Engineer: The target is a GIY-YIG domain-containing protein from the Terrabacteria group, possibly just one domain of it.

Target sequence: MNTVLHYVYIVRCVDDTLYTGYATDVARRVATHNAGKGARYTRARLPVELLASWEFATKNEALRIEYALKRWSRRQKLLLIETPTLITLLTAPQANEVE

Starting minibinder, 77 residues: GIGFLDMEIKFTDSNGKDVLAYATIEFDKETNEVLNLDLETKDKESLSEVRIEAAKRLKKQGFDILAYFPDIIKLIQ

This is the structural model for those sequences.
């Protein structure tokens, strides 16, 4: 059985803004960004630097997390980078609790 | 080889809101399999509908999207 791992990652752009993406090979994806073949956002803000990544067993979970993080503010993303276990707020049932 | 495609996505969402998004696609030129996808929009709450629109348009252009979009392939069949 082949085990393919899925990652959500955050890069820092040259203007100190953050970009969130998905990849199965984060290092290769960052190189693709820096070659100018990535997202329109990052192409305008090269070079990019990897700040953090998170590993998931399924693509669907990784994509769900990526979409959630794209809606997070810069401050929230920086907190997550400093405390990576905060990712569980998005993967655990209590992360969906309504006040 | 590896191909790259930029796609501008304009549509009216289910709430009547006009959405502008961009997709950047990395694909295998020999198989047309989508290898990576970046979606961008200023309207972050529309990302789910943008993803569906991107998948529909890529499928119409002949790309193999099954592996990349397994959860929404049923929605666009």
């Amino acid at each position: 059985m082949n085990t393919v791992l899925h990652y959500v990652y955050i890069v820092r752009c040259v203007d100190d803004t953050l970009y969130t993406g998905y990849a199965t090979d984060v290092a290769r994806r960052v190189a693709t960004h820096n070659a100018g073949k990535g997202a329109r956002y990052t192409r305008a803000r090269l070079p990019v630097e990897l700040l953090a990544s998170w590993e998931f067993a399924t693509k669907n979970e990784a994509l769900r997390i990526e979409y959630a993080l794209k809606r997070w503010s810069r401050r929230q993303k920086l907190l997550l980078i400093e405390t990576p276990t905060l990712i569980t707020l998005l993967t655990a049932p209590q992360a969906n609790e309504v006040e | 080889g590896i191909g790259f495609l930029d796609m501008e996505i304009k549509f009216t969402d289910s709430n009547g809101k006009d959405v502008l998004a961009y997709a950047t696609i990395e694909f295998d030129k020999e198989t047309n399999e989508v290898l990576n996808l970046d979606l961008e929009t200023k309207d972050k709450e529309s990302l789910s509908e943008v993803r569906i629109e991107a998948a529909k348009r890529l499928k119409k252009q002949g790309f193999d999207i099954l592996a990349y979009f397994p959860d929404i392939i049923k929605l666009i069949q």

How does this design sit?

Analyst: All structures and binding outcomes here are computed, not measured. The binder's strands lie against the target's Arg28, Arg29 and Lys37 to Arg43, with Asp6, Glu26 and Asp38 forming salt bridges. Its first helix meets the target's Tyr67 and Lys70, and a loop reaches the target's Lys59.

Engineer: The binder's Tyr22, on strand 2, rests against the target's Arg40. Should I prioritize Tyr22Leu?

Analyst: There is no particular reason to; predicted binding is unchanged. Leucine also rests on Arg40, so the ring seems dispensable.

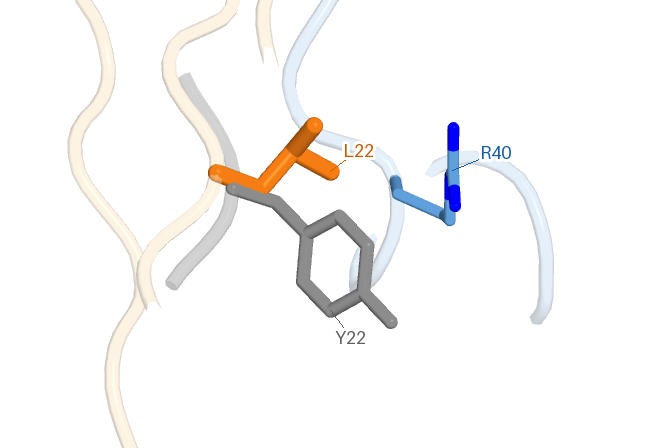
Tyr22Leu beside Arg40, with the old side chain gray, the new one orange and target residues blue. These views use one predicted model apiece and draw its polar contacts as dashes; only those that persist from model to model count as bonds in the text.

Engineer: Glu26, on the same strand, forms salt bridges with the target's Arg28 and Arg29. Does the binder bind better with Glu26Asp?

Analyst: No, it is predicted to bind worse. Aspartate keeps only the Arg29 bridge, probably because it is one carbon too short to reach both.

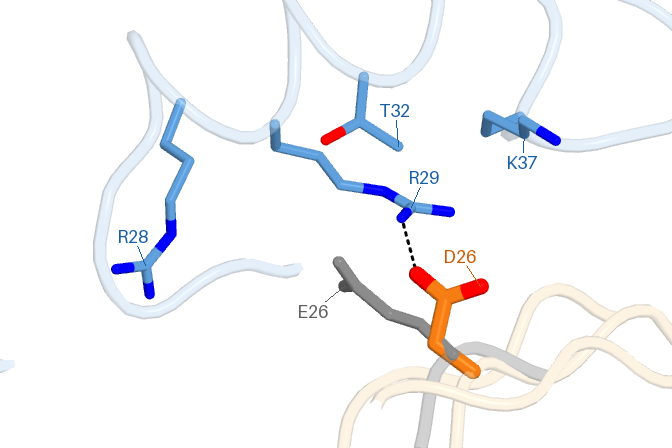
Glu26Asp with the target's Arg28, Arg29, Thr32 and Lys37.

Engineer: Would Tyr22Gln, at the position facing the target's Arg40, make the binder better?

Analyst: Probably not; it looks unchanged. Glutamine lies against Arg40 too, suggesting that a polar side chain serves equally well.

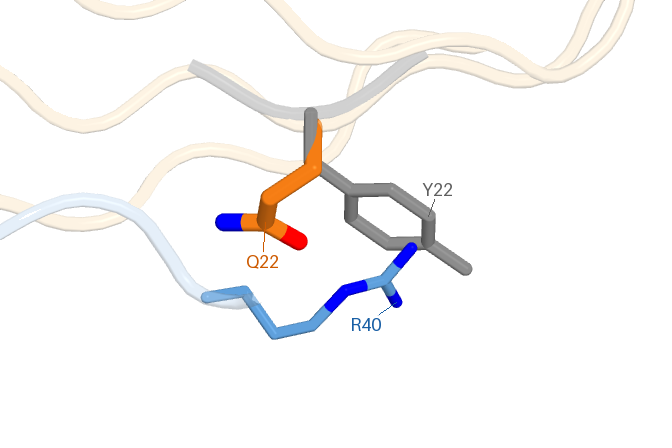
Tyr22Gln beside the target's Arg40.

Engineer: The binder's loop residue Tyr68 contacts the target's Tyr22 and Lys59. Tell me what Tyr68Leu does to affinity.

Analyst: It lowers predicted affinity. Leucine only grazes the target's Tyr22 and Leu63, and the binder's Glu40 loses its packing and backbone hydrogen bond with Arg40. Losing the Lys59 contact may unsettle the wider fit.

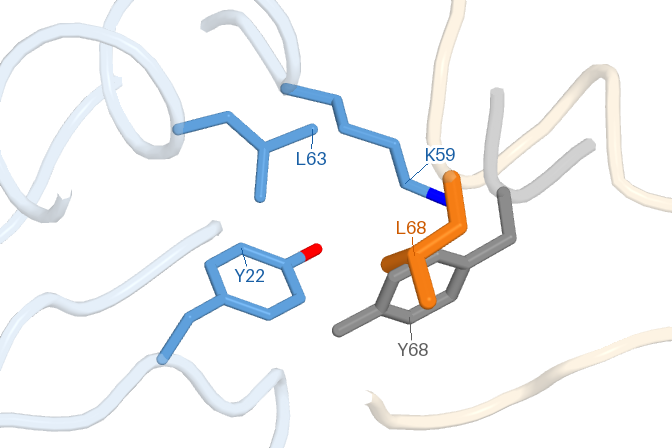
Tyr68Leu with the target's Tyr22, Lys59 and Leu63.

Engineer: Leu47, in the binder's first helix, leans on the target's Lys70. Is it true that Leu47Phe would leave binding unaffected?

Analyst: Yes, essentially unaffected in the prediction. Phenylalanine touches both Tyr67 and Lys70, and the binder's Lys44 gains a backbone hydrogen bond to Arg71. The site apparently accepts a larger hydrophobic group without rewarding it.

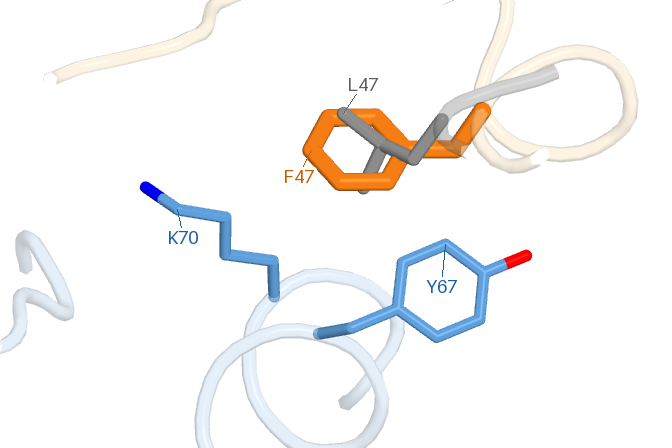
Leu47Phe with the target's Tyr67 and Lys70.

Engineer: Should I prioritize Glu26Asp + Leu47Phe, changing both the bridge to the target's Arg28 and Arg29 and the contact with its Lys70?

Analyst: No, deprioritize it; predicted binding falls. Phe47 again covers Tyr67 and Lys70, while Asp26 again misses Arg28. Given the single replacements, aspartate is the likely cause. The starting sequence remains the working design.

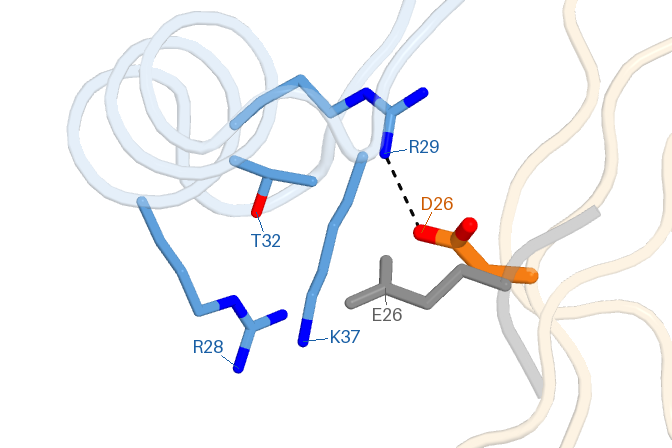
Glu26Asp in the paired candidate, with the target's Arg28, Arg29, Thr32 and Lys37.

Engineer: Glu45, in the first helix, has no steady target contact. Does the binder bind better with Glu45Trp?

Analyst: Yes, better, by prediction. Tryptophan settles against the target's Arg71, and the binder's Asp71 now touches Asn60. A broad aromatic ring suits arginine's flat, charged end, which may explain the gain. This becomes the working design.

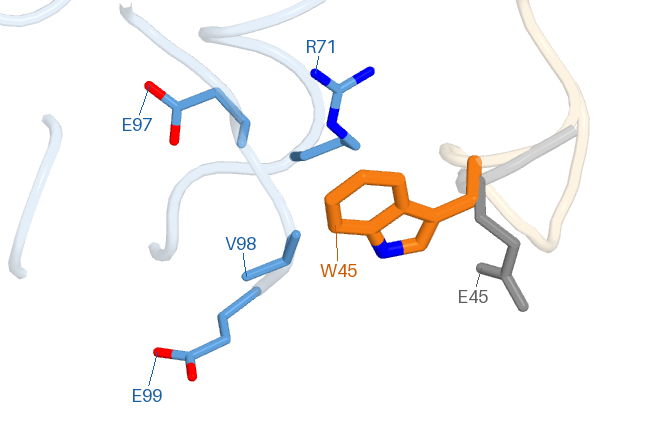
Glu45Trp with the target's Arg71, Glu97, Val98 and Glu99.

Engineer: Asn36, on strand 3, now hydrogen-bonds to the target's Tyr22 backbone and to Arg29, which it also lies against. Lys44 touches the target's Arg71. Would Asn36Gln + Lys44Leu make the binder better?

Analyst: Probably, yes; predicted binding improves, and both are carried forward. Gln36 keeps the backbone bond and Arg29 packing, though not the Arg29 hydrogen bond. Leu44 lies across Lys70 and Arg71, and the backbone bond to Lys59 passes from the binder's Ala67 to Tyr68. Removing a positive charge beside two basic residues could help, but neither replacement can be credited alone.

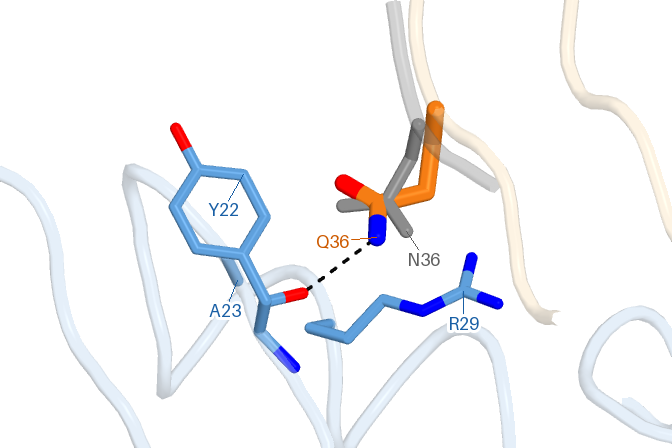
Asn36Gln in the paired candidate, with the target's Tyr22, Ala23 and Arg29.

Engineer: The binder's Tyr22 still rests on the target's Arg40. Tell me what Tyr22Leu does to affinity in this background.

Analyst: It leaves predicted affinity about the same. Leucine again preserves the contact, and tyrosine stays.

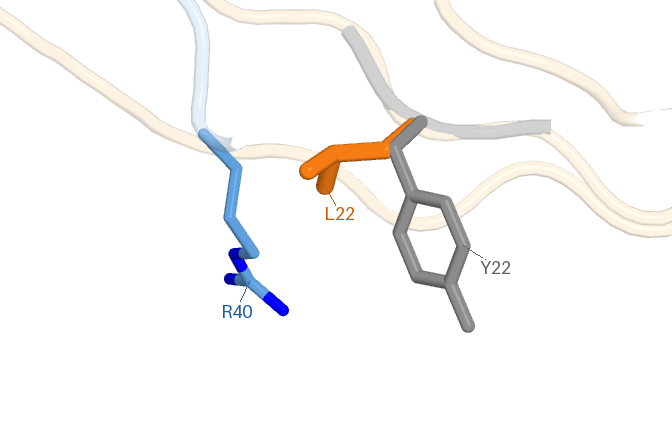
Tyr22Leu in the updated design, beside the target's Arg40.

Engineer: The binder's Pro70 sits in a loop with no steady target contact. Is it true that Pro70Glu would leave binding unaffected?

Analyst: No, binding is predicted to rise, so Glu70 joins the working design. It has no steady contact either, although the binder's Phe4 gains one with Arg43. The contacts don't explain this well; a freer loop or added negative charge toward a basic surface might contribute.

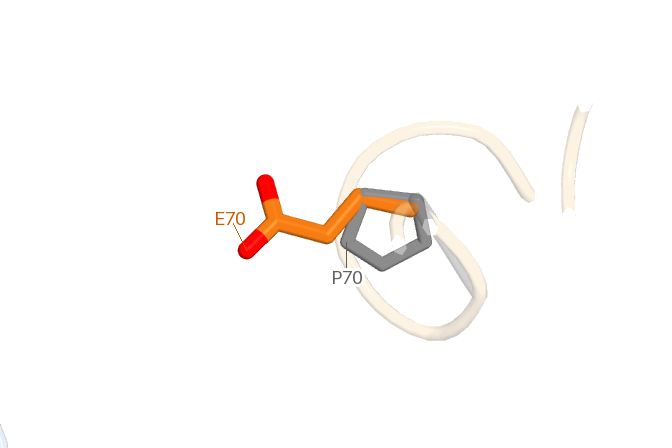
Pro70Glu, with no target residue close enough to be drawn.

Engineer: Trp45 lies against the target's Arg71. Should I prioritize Trp45Tyr?

Analyst: Not particularly; computed binding holds level. Tyrosine keeps that contact, while the binder's Phe4 trades Arg43 for Thr32. Either ring seems adequate, and tryptophan stays.

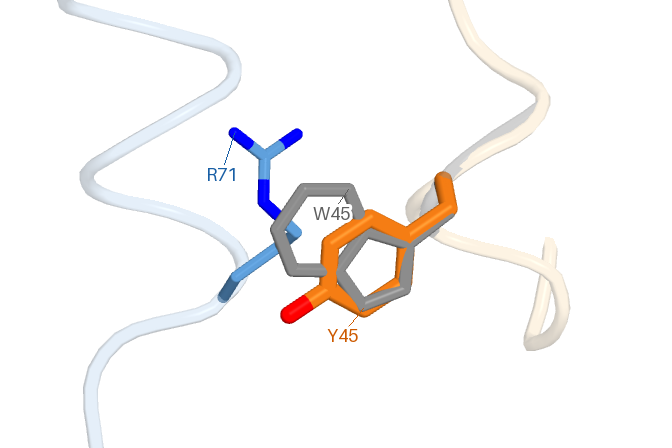
Trp45Tyr beside the target's Arg71.

Engineer: Gln36 bonds to the target's Tyr22 backbone and lies along Arg29. Does the binder bind better with Gln36Ser?

Analyst: No, worse, in the model. Serine hydrogen-bonds to Arg29 but loses the backbone bond, and the binder's Asp71 leaves Asn60. Serine is probably too short for a link that both asparagine and glutamine make.

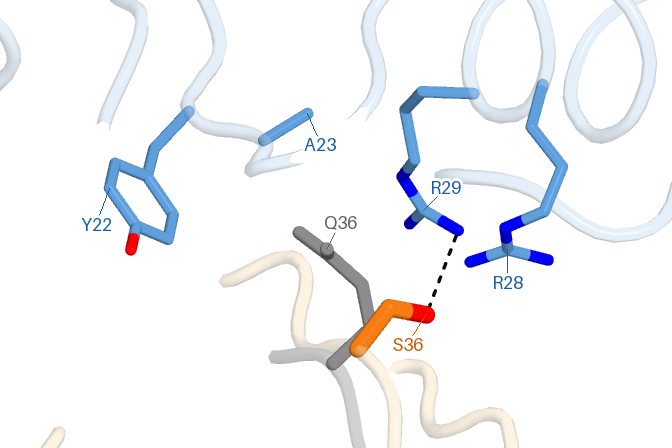
Gln36Ser with the target's Tyr22, Ala23, Arg28 and Arg29.

Engineer: Leu47 now touches the target's Tyr67 and Lys70. Would Leu47His make the binder better?

Analyst: Probably not; predicted binding is far worse. Histidine keeps only Tyr67. The binder's Leu44 gains a backbone bond to Tyr67, but Trp45 loses Arg71, and Phe4 and Thr24 also shed contacts. A polar ring likely suits Lys70's hydrocarbon stem poorly, whereas leucine and phenylalanine can cover it.

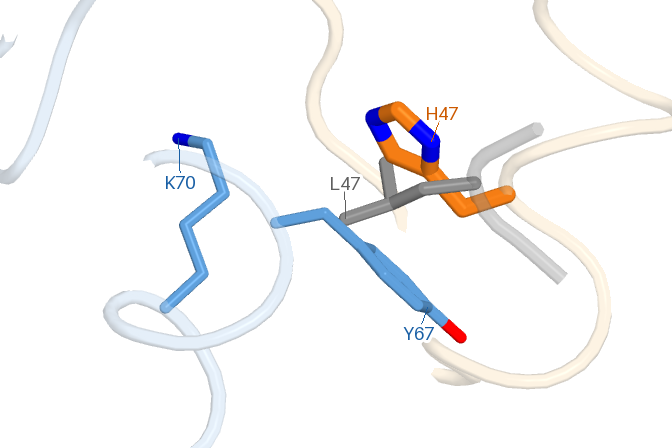
Leu47His with the target's Tyr67 and Lys70.

Engineer: Asp6, on strand 1, forms a salt bridge with the target's Arg43. Tell me what Asp6Thr does to affinity.

Analyst: It leaves expected affinity essentially unchanged. Threonine hydrogen-bonds to Arg43 and touches Arg40, which may offset the lost charge pair. Aspartate stays.

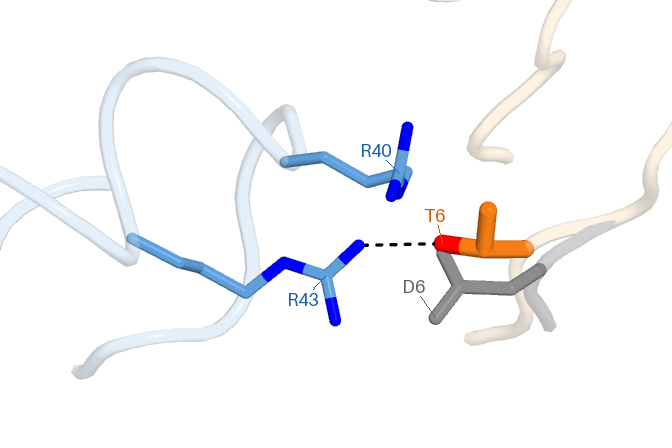
Asp6Thr with the target's Arg40 and Arg43.

Engineer: Asp38, on strand 3, hydrogen-bonds to the target's Tyr19, pairs with Arg29 and touches Ala39. Is it true that Asp38Phe would leave binding unaffected?

Analyst: No, binding is predicted to drop. Phenylalanine touches Arg29, Thr32, His33, Gly38 and Ala39, and its binder neighbors form new hydrogen bonds. However, both of aspartate's polar links go, along with Glu26's bridge to Arg29 and Gln36's bond to the target's Tyr22. Extra packing apparently cannot replace that network.

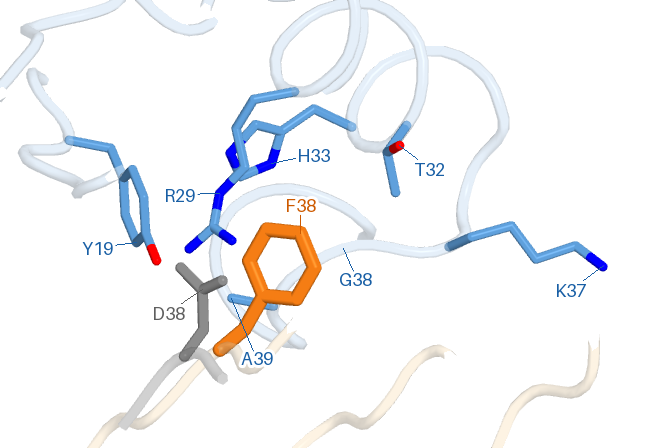
Asp38Phe with target residues including Tyr19, Arg29, Thr32, His33 and Ala39.

Engineer: Tyr68 lies against the target's Lys59 and bonds to it through its own backbone. Should I prioritize Tyr68Phe?

Analyst: No; predicted binding falls sharply. Phenylalanine sits against the target's Tyr22 and Leu63 instead, and the binder's Asp71 and Phe4 lose Asn60 and Arg43. Like leucine, it gives up Lys59. Only a hydroxyl is removed, and the lost bond came from the backbone, so the contacts don't fully explain so large an effect.

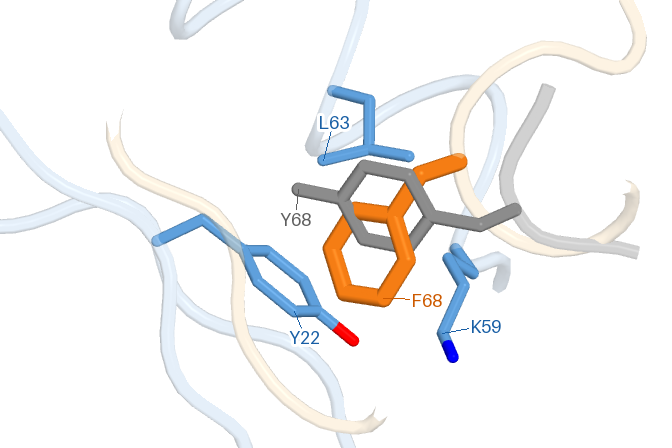
Tyr68Phe with the target's Tyr22, Lys59 and Leu63, the old binder laid onto the new pose.

Engineer: Does the binder bind better with Leu47Thr, at the position against the target's Tyr67 and Lys70?

Analyst: No, far worse, by prediction. Threonine retains Tyr67 but loses Lys70, as histidine does, and the binder's Arg51 comes away from Leu63. It is probably too small and polar to cover this patch.

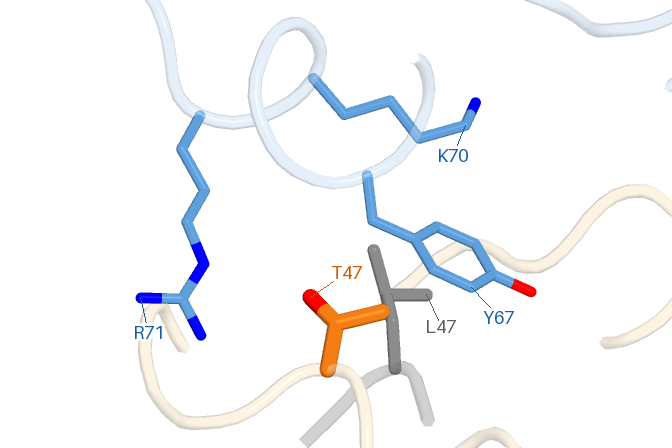
Leu47Thr with the target's Tyr67, Lys70 and Arg71.

Engineer: Which design is best overall?

Analyst: The one carrying Asn36Gln + Lys44Leu + Glu45Trp + Pro70Glu. It is predicted to bind far better than the start, with a confidently modelled interface.

Its sequence: GIGFLDMEIKFTDSNGKDVLAYATIEFDKETNEVLQLDLETKDLWSLSEVRIEAAKRLKKQGFDILAYFEDIIKLIQ

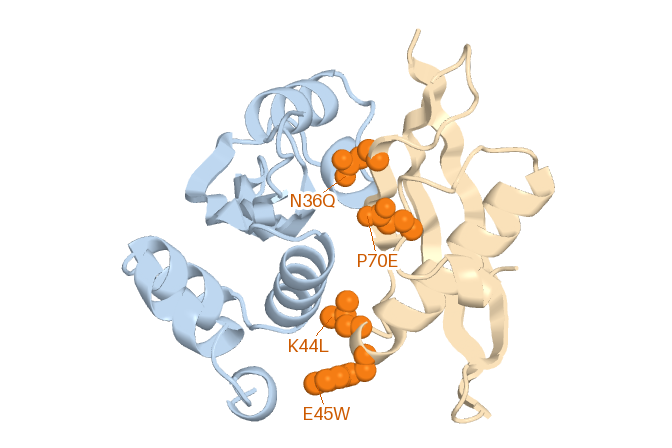
The final complex, target pale blue and binder pale orange, with side chains that differ from the start as orange spheres.

Engineer: What does this target want from a binder?

Analyst: On the binder's strands, the predictions favor a polar network: Glu26 reaching the target's Arg28 and Arg29, Asp38 linking Tyr19 and Arg29, and an amide at 36 reaching the target's Tyr22 backbone. On the binder's helix, they favor a sizeable hydrophobic residue at 47 against Tyr67 and Lys70, and tryptophan or tyrosine at 45 against Arg71. Leu44 fits alongside, though its support comes only together with Gln36. In the binder's loop, they favor tyrosine at 68, against Lys59, and glutamate over proline at 70.

Binder positions 6 and 22 tolerate the replacements tried. The predictions argue against shortening 26 or 36, putting a bulky hydrophobic group at 38, making 47 polar, or swapping Tyr68 for leucine or even phenylalanine.